Shaping a minibinder against a PCRF domain-containing protein

The surface this binder covers is a mostly helical patch on a PCRF domain-containing protein from a Syntrophomonadaceae bacterium. Hydrophobic and small side chains fill its middle, with acidic ones around the edges. The binder, 66 residues long, lays two helices across it. All structures and binding effects described here are computed, not measured.

Target sequence: MPTLMGLDKVHEINRLFADINHQKLLVEKLPQLEDQYQAAVNALYEIDLYDSHGGEELSAKAIELGKQLEEALKAQDKIKQLEEDLMNRYGILPAEDQAA

Starting binder: SLSKLTRSEEKELAAINAKYAAKLARVRRSRGRISIREVRRRTDAVIEEWLAERKRAKRRIKRRQQ

Predicted complex (target, then binder):
Amino acid sequence: MPTLMGLDKVHEINRLFADINHQKLLVEKLPQLEDQYQAAVNALYEIDLYDSHGGEELSAKAIELGKQLEEALKAQDKIKQLEEDLMNRYGILPAEDQAA
Amino acid sequence: SLSKLTRSEEKELAAINAKYAAKLARVRRSRGRISIREVRRRTDAVIEEWLAERKRAKRRIKRRQQ
């Protein structure tokens, strides 16, 4: 059985990879989120200014998409930080960037 | 949640829409002078203010209908 120090190290490495994978899934959604956000905002520009029923569902959707977009944009930075942590703490090189 | 609006109540909500549609138009016209990230930030701020002001107006209307 490996030492308790070895098991703790393996668990931390696995958590870092899991976090990276989660962030990569968010980044993969970026093109869709940008398109959906822009579509929702464009629809708001076309609302009749004198219509009392304005696009409240559209507005709420745009805000939610904006939050998801911000989260995905931050995920790019988080991936770089997590990969740096793997290198600095454990000497583990990041896999080649498949998006590059 | 609100049943029927009087004409005055509809005008109140429409005025809020007109105010924030104008603010959104100004942000859109700033494209090319400020970064895309800043355009998104300002757009989101305007929409959040819009929803908050409409929410407050709907609460006022609901109280008057009680």
């Amino acid at each position: 059985m490996p030492t308790l120090m070895g098991l703790d190290k393996v668990h931390e490495i696995n958590r870092l990879f899991a976090d990276i994978n989660h962030q990569k899934l968010l980044v993969e959604k970026l093109p869709q989120l940008e398109d959906q956000y822009q579509a929702a905002v464009n629809a708001l520009y076309e609302i009749d200014l004198y219509d009392s029923h304005g696009g409240e569902e559209l507005s709420a959707k745009a805000i939610e998409l904006g939050k998801q977009l911000e989260e995905a944009l931050k995920a790019q930075d988080k991936i770089k930080q997590l990969e740096e942590d793997l290198m600095n703490r454990y000497g583990i090189l990041p896999a080649e960037d498949q998006a590059a | 949640s609100l049943s029927k609006l009087t004409r005055s109540e509809e005008k109140e909500l429409a005025a809020i829409n007109a105010k924030y549609a104008a603010k959104l138009a100004r942000v859109r016209r700033s494209r090319g002078r400020i970064s895309i990230r800043e355009v998104r930030r300002r757009t989101d701020a305007v929409i959040e203010e819009w929803l908050a002001e409409r929410k407050r107006a709907k609460r006022r209307i609901k109280r008057r209908q009680q």

Each round makes one or more replacements in the incumbent, the best design so far, and is judged against it.

Round 1 tries T43F, which is predicted to destabilize the complex. The threonine, on the binder's second helix, rests against target V41, whereas the variant has no reliable placement on the target. A phenyl ring may be too bulky for this spot.

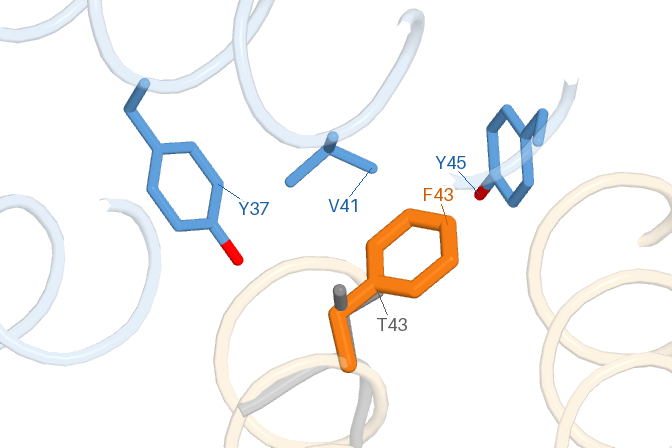
T43F overlaid on the earlier pose near target Y37, V41 and Y45, with the old side chain gray, the new one orange and target residues blue. In every panel, a dashed line is a polar contact in that particular model; the description keeps to bonds found in a majority of the models.

With L24I in round 2, predicted binding is weaker. This first-helix leucine only grazes target L44 and Y45, and the model cannot confidently dock the variant. Such light contacts explain little, though isoleucine branches closer to the backbone and suits a helix less well.

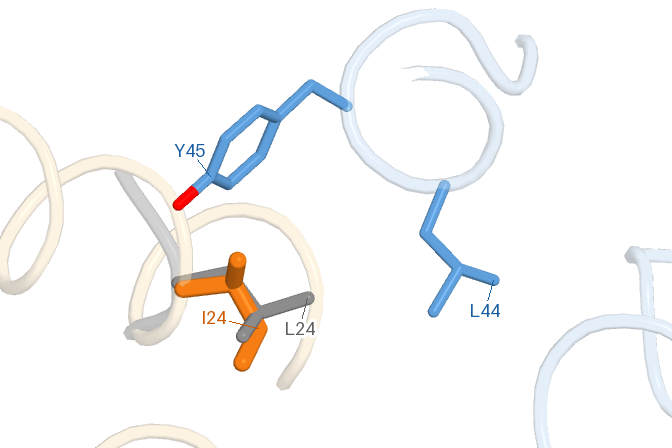
L24I overlaid on the earlier pose, beside target L44 and Y45.

Round 3 makes I47R, and the design is less likely to bind, by the model. Binder I47, on the second helix, sits against target L44, S59 and I63. The arginine variant finds no dependable pose, plausibly because a charge is costly to bury in such a nonpolar site.

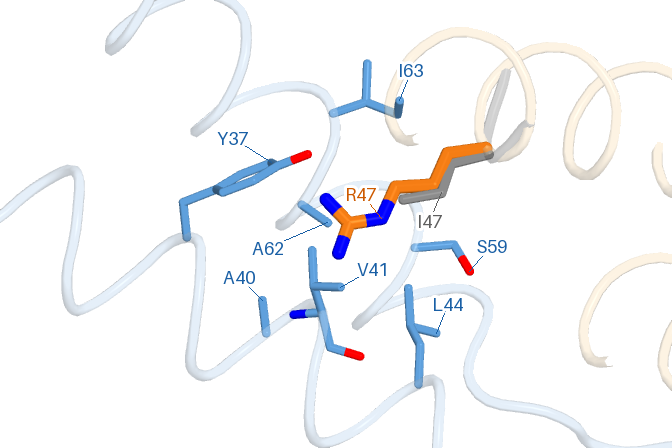
I47R overlaid on the earlier pose, with target L44, S59 and I63 among its neighbors.

L24I+K58N, in round 4, is expected to reduce affinity. Besides altering the leucine again, it removes a second-helix lysine that forms a salt bridge with target E56. No trustworthy pose emerges. Since L24I is unfavorable alone, the lysine's share is unclear.

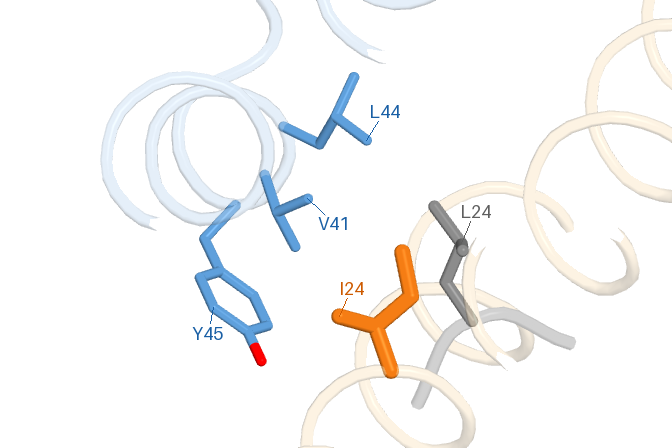
L24I with target V41, L44 and Y45.

Round 5 combines E48A+K58N and is predicted to bind more weakly. Binder E48 leans on target I63, which alanine may be too short to reach, and asparagine lacks the charge to pair with target E56. The variant's placement is uncertain, and either loss could be responsible. The starting design remains the incumbent.

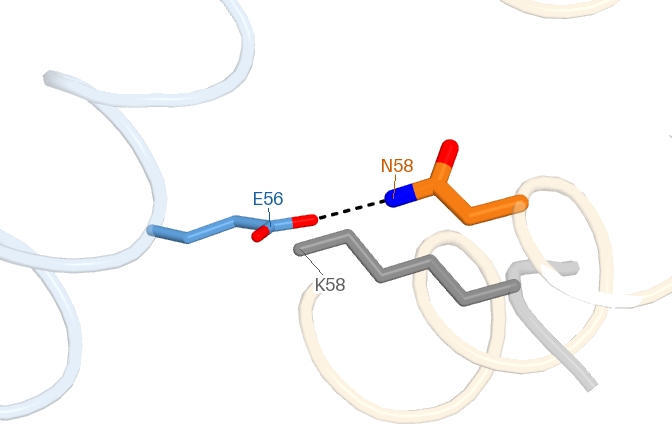
K58N beside target E56.

In round 6, N17D+W50Y is predicted to stabilize the complex. On the first helix, N17 hydrogen-bonds to the backbone of target D51, while D17 only brushes the target's I47. On the second, W50 lies against target L44 and S59, and its smaller successor meets target I47 and S59. Binder R54 also loses a hydrogen bond to the backbone of target S52. These contacts do not readily explain the gain, and neither replacement can be credited alone. Both are carried forward.

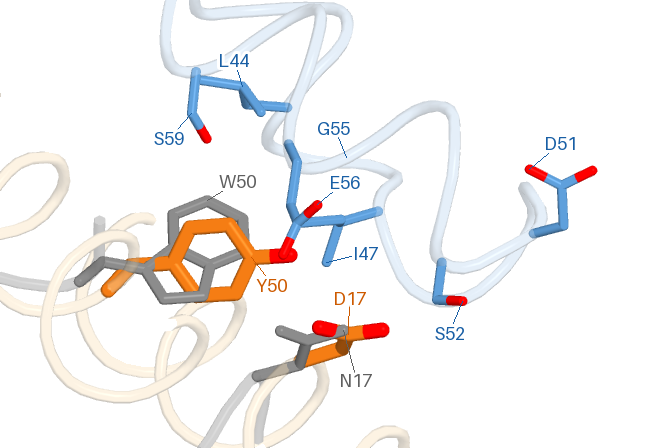
W50Y and N17D, with target L44, I47, D51, S52 and S59.

I47L follows in round 7 and is expected to enhance affinity greatly. Leucine touches the same target residues as isoleucine: L44, S59 and I63. The two are isomers, so the likely difference is shape: leucine branches farther from the backbone, which may fill the site better and also favors a helix. It joins the incumbent.

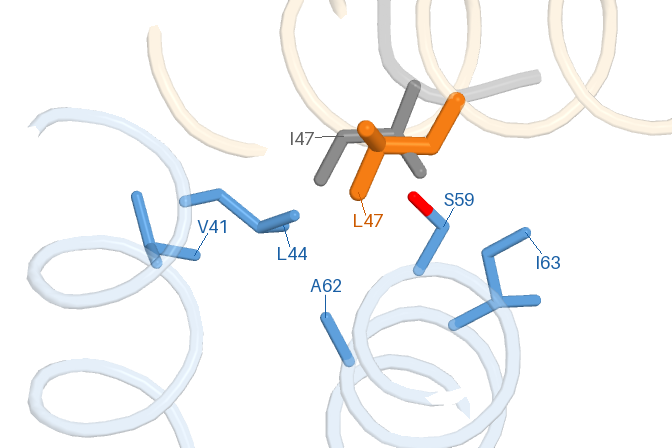
I47L among target V41, L44, S59, A62 and I63.

Round 8 tests R54Q+K58A, and predicted binding is much weaker. Both original side chains, a turn apart on the second helix, form salt bridges with target E56. The neutral variant cannot be placed with confidence, suggesting that this acidic edge needs some positive charge opposite it.

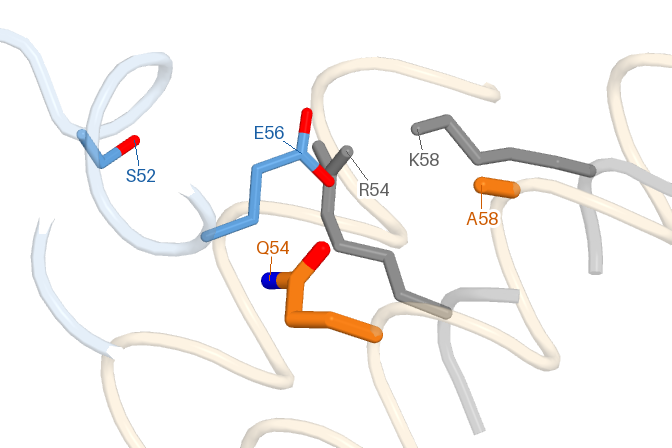
R54Q and K58A near target S52 and E56.

With Y20R in round 9, the design is predicted to bind more tightly. The first-helix tyrosine has no consistent partner, whereas arginine lightly touches target L44, I47, L49, G55 and S59. Elsewhere, binder R40 gains a salt bridge to target E34. Longer reach and added positive charge near an acidic surface may both help. R20 is kept.

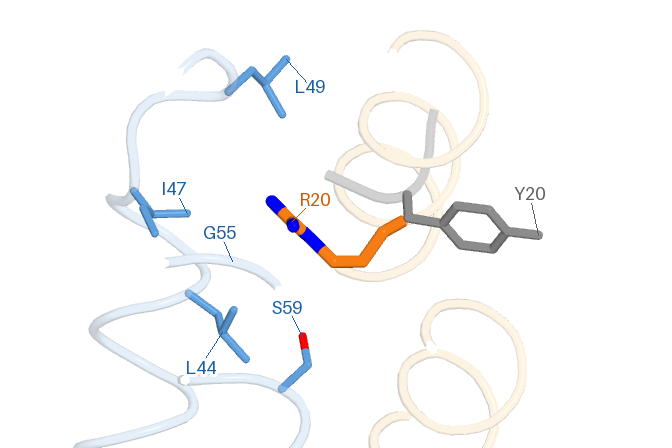
Y20R with target L44, I47, L49, G55 and S59.

Round 10 makes R40H, which is predicted to destabilize the complex severely. Histidine keeps this second-helix position against target Y37 and L69 but, being shorter and mostly neutral, loses the bridge to E34. The binder's D17 also loses the hydrogen bond it makes to target S52 in the incumbent, and its T43 leaves target V41. New salt bridges, from binder R20 to target D48 and binder R37 to target D77, apparently cannot compensate.

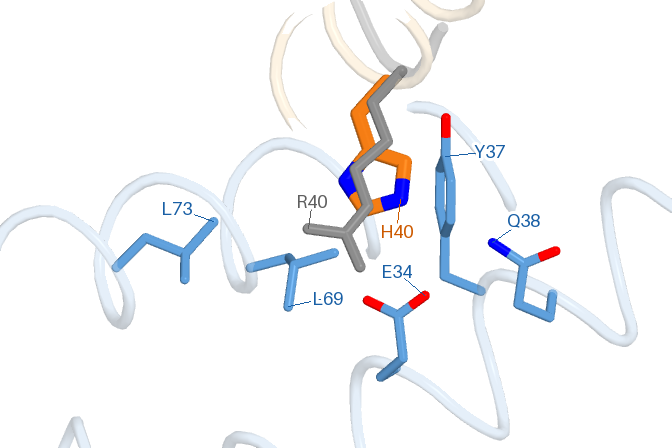
R40H with target E34, Y37, Q38, L69 and L73.

S1M, in round 11, leaves predicted binding about the same. Neither residue makes lasting contact with the target from the binder's N-terminal loop, so little effect is unsurprising. The incumbent keeps its serine.

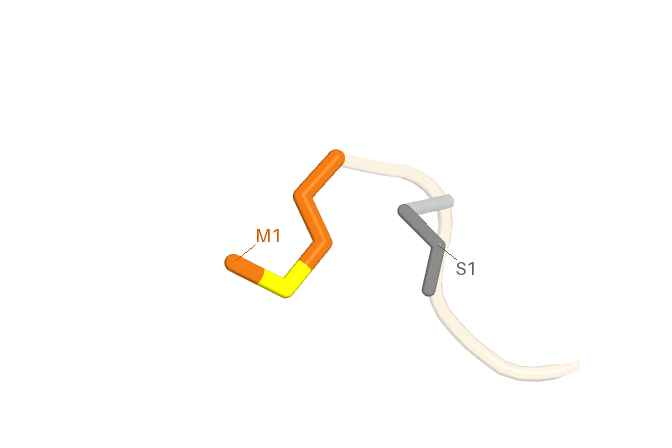
S1M, with no target residue close enough to draw.

Round 12 pairs E48D+R54E, and the result is far less likely to bind, by the model. Aspartate shortens the side chain resting on target I63, while glutamate puts a negative charge where arginine pairs with target E56. No convincing pose results. Repulsion is a plausible cause, though the two effects cannot be separated.

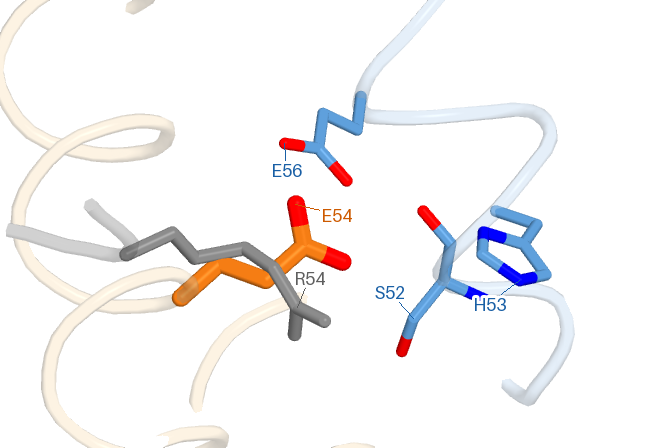
R54E near target S52, H53 and E56.

L47M, in round 13, is expected to reduce affinity. Methionine retains target L44, S59 and I63 and also reaches A62, while binder L24 settles against target L44. Touching more is not necessarily fitting better: the flexible, unbranched chain may fill the site less snugly than leucine.

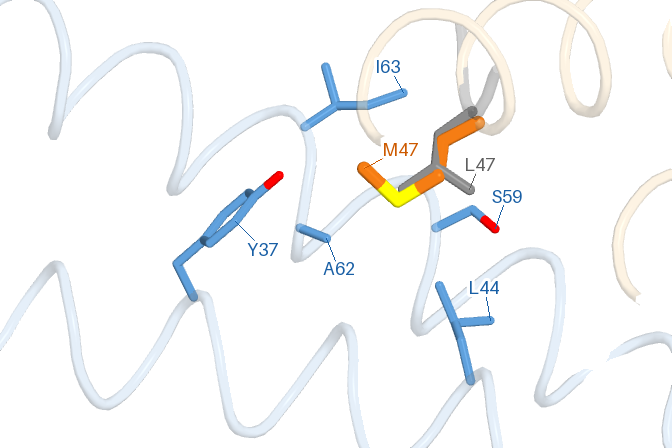
L47M among target Y37, L44, S59, A62 and I63.

For D17Q+L47A in round 14, predicted binding is far weaker. The replacements remove the aspartate that hydrogen-bonds to target S52 and most of the side chain lodged against target L44, S59 and I63. The model gives no reliable pose. A cavity at binder position 47 would fit that site's sensitivity, but glutamine may contribute too.

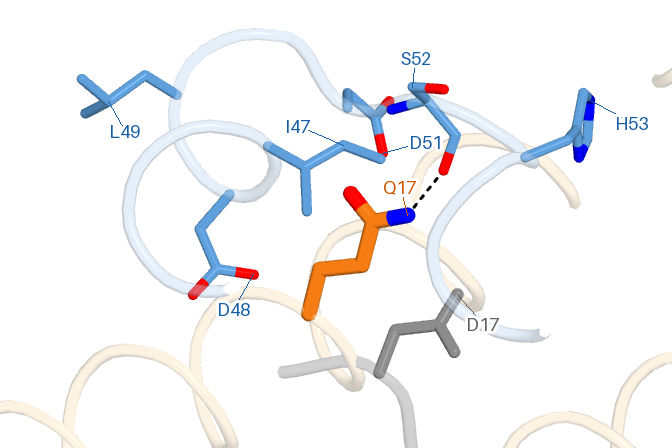
D17Q near target I47, D48, L49, D51, S52 and H53.

Round 15 tries R54H, with essentially no change in expected affinity. Histidine gives up arginine's packing and salt bridge with target E56 but hydrogen-bonds to target S52. Binder D17 and D44 gain packing on target S52 and I63, respectively, while binder L51 loses I63. The trade appears even, perhaps because binder K58 remains to pair with E56. The incumbent stays.

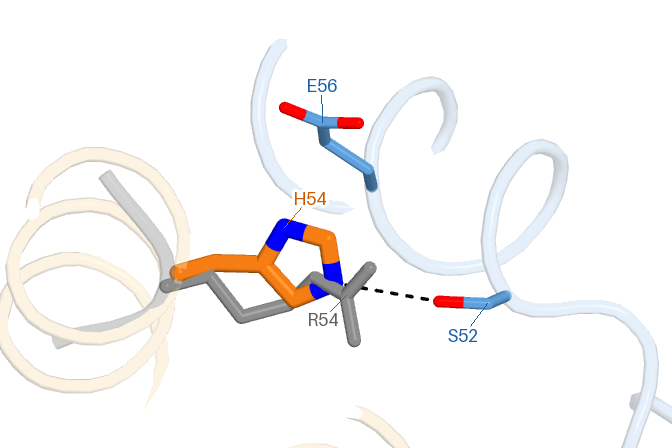
R54H beside target S52 and E56.

In round 16, T43A+L47I is predicted to bind much more weakly. Alanine loses threonine's contact with target V41 and only skims Y37. Isoleucine keeps leucine's partners, but binder L51 comes away from target E56, A60 and I63. Undoing the favorable leucine replacement probably matters, though alanine's share is unknown.

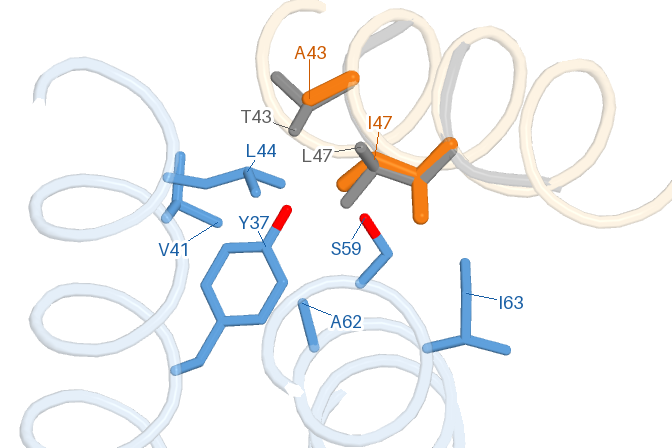
L47I and T43A with target Y37, V41, L44, S59, A62 and I63.

The best design overall is the incumbent from round 9, carrying N17D+Y20R+I47L+W50Y. It is predicted to bind far more tightly than the starting design, with a confidently modelled interface.

Final binder: SLSKLTRSEEKELAAIDAKRAAKLARVRRSRGRISIREVRRRTDAVLEEYLAERKRAKRRIKRRQQ

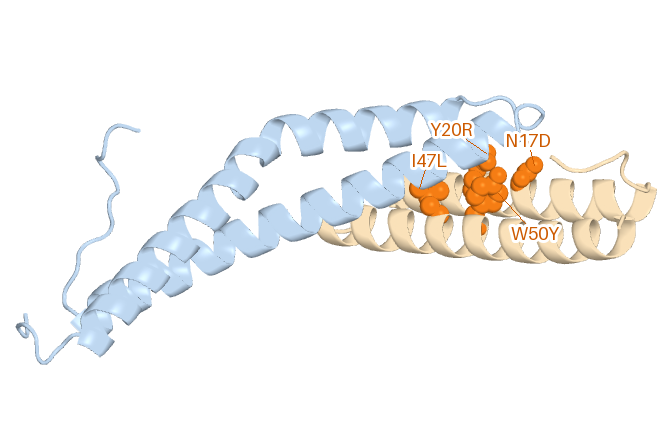
The whole final complex, with the target pale blue, the binder pale orange and side chains that differ from the start as orange spheres.

The predictions favor a closely fitted hydrophobic center on the binder's second helix. Position 47, facing target L44, S59 and I63, does best with leucine, while isoleucine, methionine and arginine are less favorable. Around it, binder T43 rests on target V41, E48 on target I63, and Y50 and L51 on target E56 and S59, while binder D44 hydrogen-bonds to target Y37. Bulky phenylalanine is disfavored at binder position 43.

At the acidic edges, the predictions favor long, positive side chains. Binder R40 pairs with target E34 while lying against Y37 and L69, and histidine is a poor substitute. Binder R37 pairs with target E70, and binder R54 and K58 with target E56. Histidine is tolerated at position 54, but the variants that neutralize both 54 and 58, or make 54 acidic alongside E48D, fare much worse.

On the first helix, the model prefers arginine to tyrosine at position 20 and leucine to isoleucine at 24, where L24 joins R28 against target Y45. Binder D17, which hydrogen-bonds to target S52, is supported only in combination with binder Y50. Above all, the predictions favor preserving the leucine's fit at the center and the positive charges around it.